# Nanobody mutations at a charged surface of an EthD domain-containing protein

A surface that mixes charged side chains with exposed nonpolar ones poses a double problem: a binder must cover the nonpolar groups while compensating every charge it removes from water. The site studied here, on an EthD domain-containing protein from Pseudomonadota, was of this kind, with aspartate, glutamate and arginine set among alanine, tryptophan and proline in helices and adjoining loops. All structures and binding effects described here were computed, not measured.

Target sequence: MPAAIFVVRATVPDPAQRDAFDRWYRDVHLPDAIKSFGARKAWRVWSLTDPAVHQAMYQFDDTAAMERAVDGEEMKRLIADFNRDWPEVTRTRESFALAQIVGE

Starting nanobody (VHH) sequence: QWQLVESGGGLVQAGGSLRLSCTASGFTVDDYMNAWYRQTAGNEREWVAFIIRRNIAFYAKSVKGRFTISRDNAKNTVYLQMNSLKPEDTAVYYCATIKALEGGTGGEKYWGQGTPVTVSS

The two are predicted to dock like this:
């Protein structure tokens, strides 16, 4: 079964909050989320074309593992925690089947 | 009904200290993001400090190391301790609480009335 990638794109509209959001994602949220999802790997990026846009990616062994995490109670908790901490940050989510990696 | 009431503003000499208070009613401050903003004449409100779950606090670069945001759940009050005040800190200071809209589509801000702070040379 193909590996799967779950993507959360956040828009941080207030430039003054972006450094704080970055530190919180690094120190609190990404560690909590990778553990809570049972994901194999997680990484995050800031957009080079829109400084408001941050994206986190979570890799799972297969689509079934990803669906259990995304549809589960830990996802609901992570969303609630996010909303309480960052009420003005909006998010979109998308799931992908991993098609190819080339290189190191 | 959600209400925020600021107090503690006034006139102070440069190098001095003030503590601003923001007492909430209708909700528990610890359940939400609480923030302090300030506004100088002719400018938009600017973020000063905010505090999120587990009392994790963040500060604007211009005030870091001088200001401390905190809250007291027993008094349902958010504080801004302002030390080493500079004339540039002169502004009207506003307390805010931000509640996420359903579905994570943005936030609703609840504001206090503002408390003026003047820092003289």
């Amino acid at each position: 079964m193909p590996a799967a990638i779950f993507v959360v794109r956040a828009t941080v509209p207030d430039p003054a909050q972006r450094d704080a959001f970055d530190r919180w994602y690094r120190d609190v949220h990404l560690p909590d989320a990778i553990k809570s999802f049972g994901a194999r790997k997680a990484w995050r990026v800031w957009s080079l074309t829109d400084p408001a846009v941050h994206q986190a990616m979570y890799q799972f062994d297969d689509t079934a593992a990803m669906e259990r995490a995304v549809d589960g109670e830990e996802m609901k908790r992570l969303i609630a925690d996010f909303n309480r901490d960052w009420p003005e940050v909006t998010r979109t989510r998308e799931s992908f089947a991993l098609a190819q990696i080339v290189g190191e | 009904q959600w209400q925020l009431v600021e107090s503690g503003g006034g006139l102070v000499q440069a190098g001095g200290s003030l503590r601003l208070s923001c007492t909430a009613s209708g909700f528990t401050v610890d359940d939400y993001m609480n923030a302090w903003y300030r506004q100088t004449a002719g400018n938009e409100r600017e973020w000063v400090a905010f505090i999120i779950r587990r009392n994790i606090a963040f500060y604007a670069k211009s005030v870091k190391g001088r200001f401390t945001i905190s809250r007291d759940n027993a008094k349902n009050t958010v504080y801004l301790q302002m030390n080493s005040l500079k004339p540039e800190d002169t502004a009207v200071y506003y307390c805010a609480t931000i509640k996420a809209l359903e579905g994570g589509t943005g936030g609703e801000k609840y504001w206090g009335q503002g408390t003026p702070v003047t820092v003289s040379s």

Residues are numbered sequentially along each chain, not by an antibody scheme, and belong to the binder unless marked as the target's.

In the starting model, framework W47 lay against target A16. In CDR2, F50 and F58 met target A20, F50 also reached target W86, I52 covered target W24 and D85, and R53 formed salt bridges with target D81 and D85. M33 of CDR1 and I98, A100 and G107 of CDR3 gathered around target P87, while K109 paired with target E88. Each mutant was compared with its parent sequence, the best design up to that point.

## 1. D31K/K99W

The D31K/K99W mutant was predicted to bind the target far more avidly than the starting sequence. In CDR1, D31 had only grazed target R84, whereas K31 hydrogen-bonded to it through the backbone. CDR3 position 99 stayed at the margin of target P87. W47 gained contact with target Q17, F50 left target A20, and framework K64 approached the like-charged target R23. Lysine may have suited the largely acidic surroundings of target R84 better than aspartate, although the mutations were not separated. Both were carried forward.

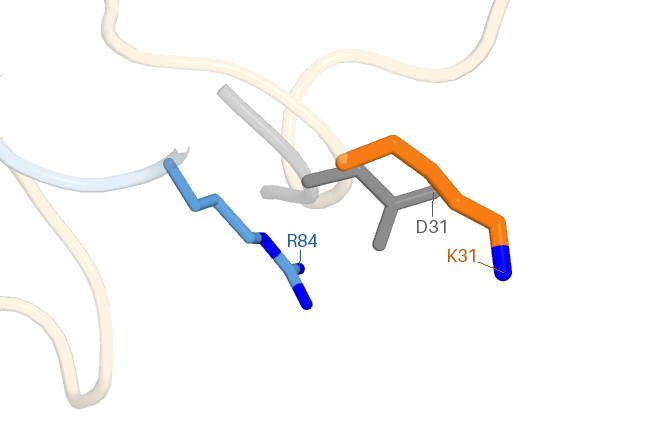
D31K beside target R84, with the old side chain in gray, the new one in orange and target residues in blue. In every panel, a dashed line is a polar contact in that particular model; a bond that most other predictions lack is treated as absent in the text.

## 2. Y32W/I56V

The Y32W/I56V variant was expected to bind much less tightly than the parent sequence and was discarded. W32 in CDR1 brushed target R84 as tyrosine had, while the shorter V56 in CDR2 lost a marginal contact with target V28. Packing of W47 on target Q17 and of F58 on target W24 also disappeared, suggesting that these peripheral changes altered how the binder sat on the helix.

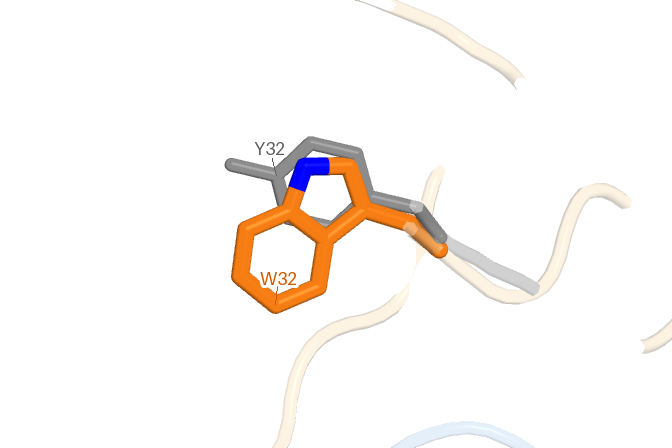
Y32W, with no target residue near enough to be drawn.

## 3. I56L/I98F/T105Y

Following I56L/I98F/T105Y, the modelled complex showed severely impaired binding, and the parent sequence was kept. The mutant could not be placed reliably, so its contacts were unknown. I98 had rested on target P87 and E88, whereas I56 and CDR3 residue T105 had only skirted target V28 and T90, respectively. A phenyl ring may have fitted poorly in place of the branched I98, but the other mutations could also have contributed.

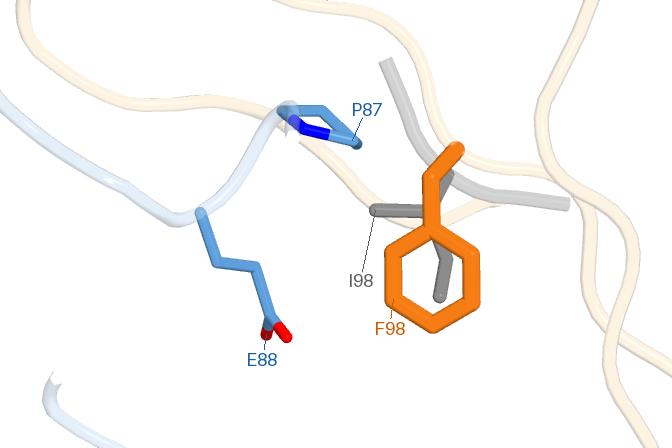
I98F with target P87 and E88.

## 4. I98T/W99R

After I98T/W99R, the computed affinity for the target was much lower, and neither mutation was retained. T98 still touched target P87 and E88, but R99 had no persistent partner. The backbone hydrogen bonds from D30 and K31 to target R84 were lost, as was the W47 contact with target Q17. A new main-chain bond from M33 to target R84, with packing of F50 on target A20 and I52 on target W24, apparently did not compensate. Smaller and more polar than isoleucine, threonine may have covered the proline ring less well.

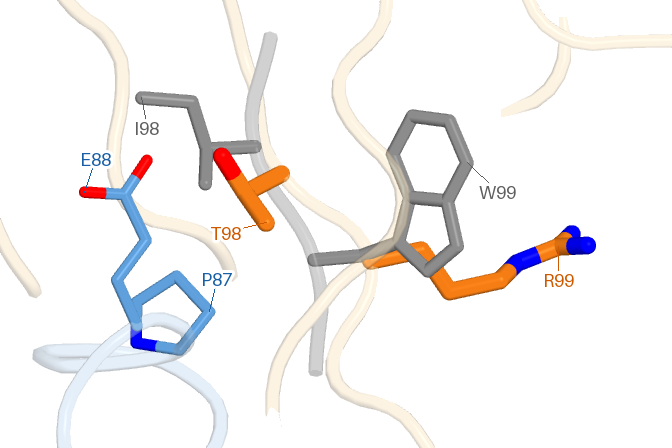
I98T/W99R with target P87 and E88.

## 5. D30L/F58R/I98L

For the binder carrying D30L/F58R/I98L, predicted association was strongly disfavored relative to the parent sequence, which remained in place. No dependable binding geometry emerged. Previously, the D30 backbone had bonded to target R84, F58 had lain against target A20 and W24, and I98 had covered target P87 and E88. Placing a charged arginine on the nonpolar patch was plausibly costly, although all three mutations altered contacting residues.

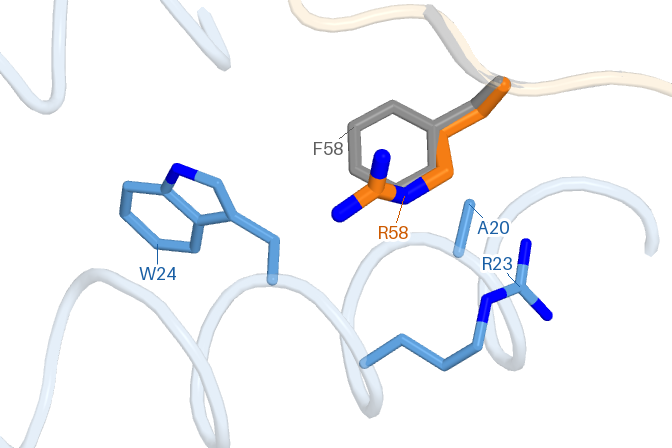
F58R laid onto the parent sequence's pose, with target A20, R23 and W24.

## 6. K31R/I98Y/G106R

The K31R/I98Y/G106R mutant was predicted to bind far less avidly than the parent sequence and was dropped. Its position on the target was uncertain. K31R conserved the charge of a residue whose backbone had bonded to target R84. The other mutations added bulk to CDR3, where I98 had met target P87 and E88 and G106 had skimmed those residues and target T90. Crowding against this target loop was one possible explanation.

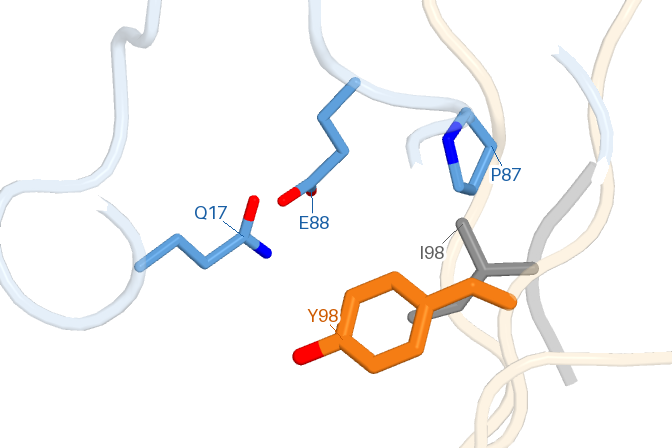
I98Y with target Q17, P87 and E88.

## 7. M33K/W99K/G107A

The M33K/W99K/G107A variant was expected to bind more tightly than the parent sequence. M33 had contacted only target P87. K33 lay along target D85, P87 and E88, hydrogen-bonded to the backbone of target D85 and formed a salt bridge with target E88, which K109 relinquished. Lysine seemed well matched here, offering a hydrocarbon stem to the proline and a charged tip to the carboxylate.

A107 exchanged glycine's main-chain hydrogen bond to target P87 for packing on target P87 and E88. Position 99 remained peripheral, and F58 gained contact with target R23. All three mutations entered the parent sequence, their individual shares unresolved.

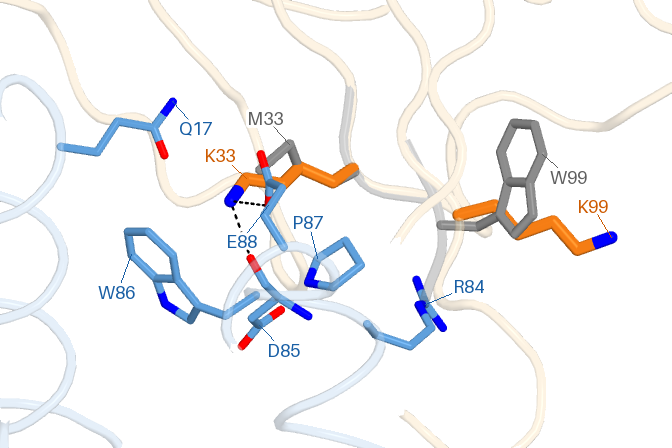
M33K/W99K with target Q17, R84, D85, W86, P87 and E88.

## 8. D30T/N55D

Following D30T/N55D, the modelled complex showed essentially unchanged binding, so the parent sequence stood. T30 preserved the hydrogen bond to target R84, as was reasonable for a bond made by the backbone. CDR2 position 55 had no lasting contact as either asparagine or aspartate. R53 gained a hydrogen bond to the backbone of target D81 without evident net benefit.

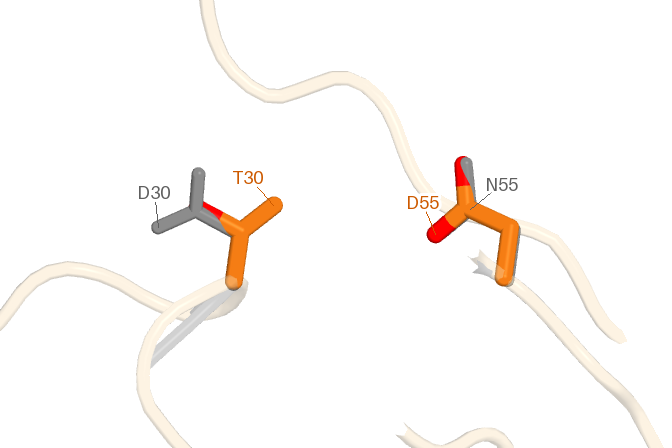
D30T/N55D, with no target residue near enough to be drawn.

## 9. K33M/T105S

After K33M/T105S, the computed affinity was much lower, and the mutant was set aside. M33 touched target P87 and made a main-chain bond to target R84, but lacked lysine's interactions with target D85 and E88. K109 resumed its salt bridge with target E88, while F58 withdrew from target R23 and W24. Because position 105 stayed at the edge of target T90, loss of K33 was the likelier cause, and K109 appeared to be an inadequate substitute.

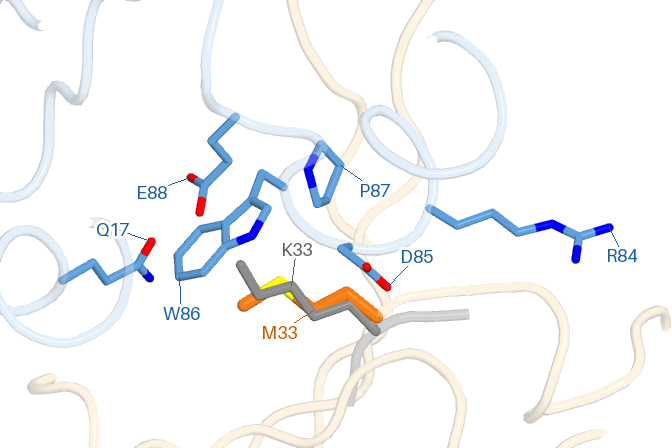
K33M with target Q17, R84, D85, W86, P87 and E88.

## 10. Y32L/R53G/I56V

For the binder carrying Y32L/R53G/I56V, predicted association was heavily disfavored, and the parent sequence was retained. G53 kept the backbone hydrogen bond to target D85 but lost arginine's salt bridges to target D81 and D85 and its packing along that helix. L32 and V56 lost their faint contacts. D30 and K31 no longer bonded to target R84, and K33 ceased packing on target E88. Removing the counter-charge for the aspartates probably contributed substantially.

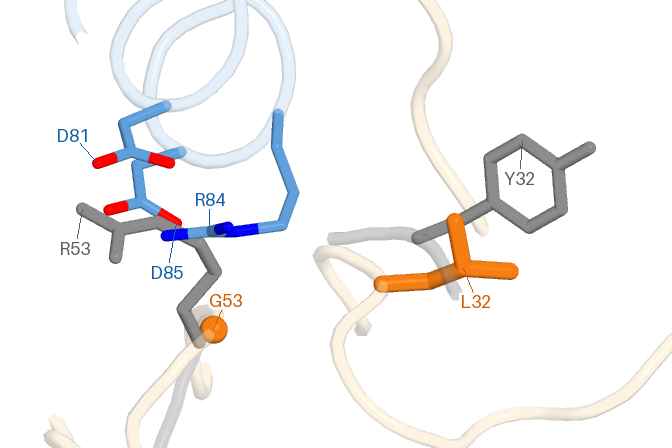
R53G/Y32L with target D81, R84 and D85.

## 11. F50I/R53K

The F50I/R53K mutant was predicted to bind much less avidly than the parent sequence and was not kept. It yielded no trustworthy bound structure. F50 had rested against target Q17 and W86, and R53 had bridged target D81 and D85. Lysine may have been unable to span the carboxylates as the broad guanidinium group did, or isoleucine may have left the aromatic ring's space unfilled.

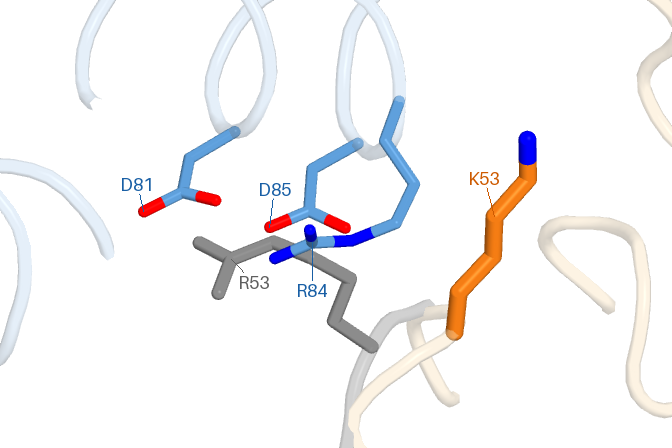
R53K with target D81, R84 and D85.

## 12. V29L/K33R/I98T

The V29L/K33R/I98T variant was expected to bind far less tightly than the parent sequence and was rejected. R33 retained the salt bridge to target E88, but neither packed on that residue nor bonded to the backbone of target D85. T98 reached only target P87, K109 paired again with target E88, and CDR1 position 29 remained outside the interface. Positive charge at position 33 may not have sufficed without lysine's geometry, although I98T had also appeared in an earlier unfavorable mutant.

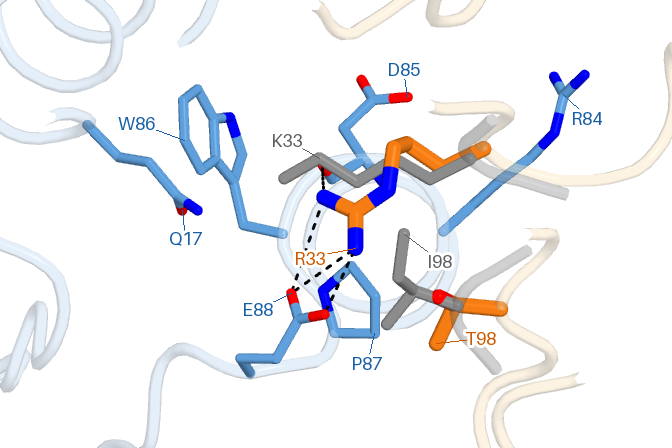
K33R/I98T with target Q17, R84, D85, W86, P87 and E88.

## 13. Y32R/R53Q

Following Y32R/R53Q, the modelled complex showed greatly impaired binding, leaving the parent sequence unchanged. Q53 packed against and hydrogen-bonded to target R84 and D85, but its neutral amide could form no salt bridges. R32 lost tyrosine's light contact with target R84. The bonds from D30 and K31 to target R84 also vanished, along with K33 packing on target P87. Hydrogen bonding seemed a poor replacement for ion pairing, although Y32 may also have helped to position CDR1.

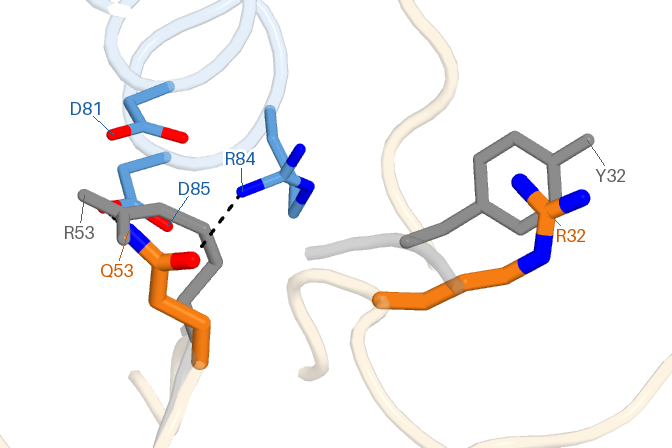
R53Q/Y32R with target D81, R84 and D85.

## 14. D30T/L101G/K109R

After D30T/L101G/K109R, the computed affinity was higher, and this mutant became the parent sequence. T30 maintained the backbone bond to target R84. In CDR3, position 101 had no stable contact before or after, while R109 just reached target E88, which K109 had not steadily contacted. These small changes did not explain the gain. D30T had been neutral alongside N55D, pointing tentatively to the CDR3 mutations.

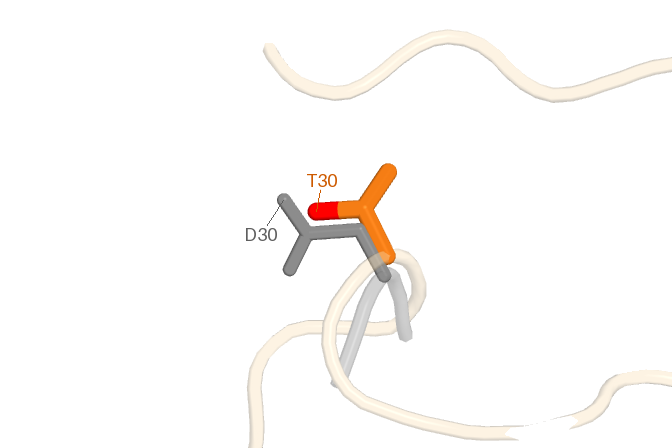
D30T, with no target residue near enough to be drawn.

## 15. T30S/K31D/A107G

For the binder carrying T30S/K31D/A107G, predicted association was strongly disfavored relative to the parent sequence, and the mutations were discarded. Neither S30 nor D31 kept its backbone bond to target R84. G107 recovered the main-chain bond to target P87 but gave up alanine's packing on target P87 and E88. Two of these mutations reversed changes from earlier favorable mutants, supporting K31 and A107 without isolating either.

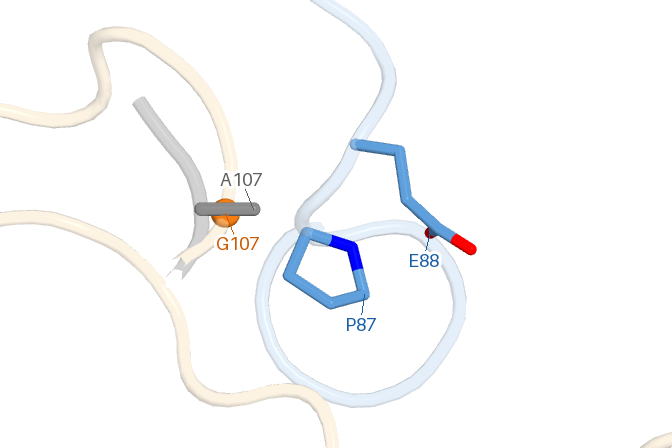
A107G with target P87 and E88.

## 16. K31W/K99Y/A107N

The K31W/K99Y/A107N mutant was predicted to bind far less avidly than the parent sequence and was not adopted. W31 merely grazed target R84, and the backbone bonds from positions 30 and 31 were lost. Y99 stayed marginal to target P87, while N107 still lay against target P87 and E88. Tryptophan may have disturbed CDR1, and a polar amide beside the proline may have added a desolvation cost.

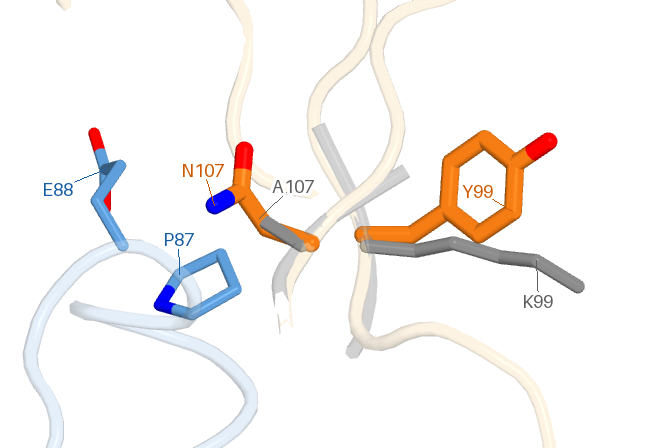
A107N/K99Y with target P87 and E88.

## Final design and preferences of the site

The best design was mutant 14, which carried D30T/D31K/M33K/L101G/G107A/K109R relative to the start and was predicted to bind far better, with a confidently modelled interface.

Final sequence: QWQLVESGGGLVQAGGSLRLSCTASGFTVTKYKNAWYRQTAGNEREWVAFIIRRNIAFYAKSVKGRFTISRDNAKNTVYLQMNSLKPEDTAVYYCATIKAGEGGTGAERYWGQGTPVTVSS

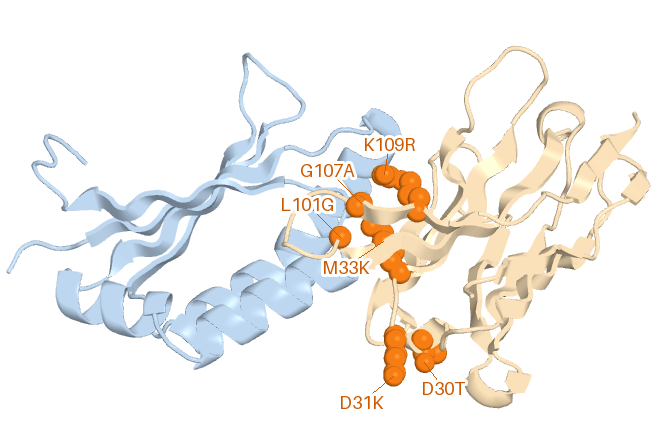
The whole final complex, with the target in pale blue, the binder in pale orange and side chains that differ from the start as orange spheres.

The predictions favored specific cations against the target's acidic residues: arginine at position 53 for target D81 and D85, and lysine at 33 for target E88 and the backbone of target D85. They also favored compact nonpolar side chains, I98 and A107, against target P87 and E88. Lysine at 31, with threonine or aspartate at 30, accompanied backbone bonding to target R84. Aromatic W47, F50 and F58 covered the helical face from target A16 to W24, with F50 also reaching target W86, although W47 was never varied.

The predictions disfavored every mutant that replaced R53, K33 or I98, even conservatively, as well as those that removed K31, exchanged Y32 or I56, or took the ring from position 50 or 58. Because mutations always came in groups, these assignments remained inferences. Together they suggested that this site rewarded side-chain shape as well as complementary charge.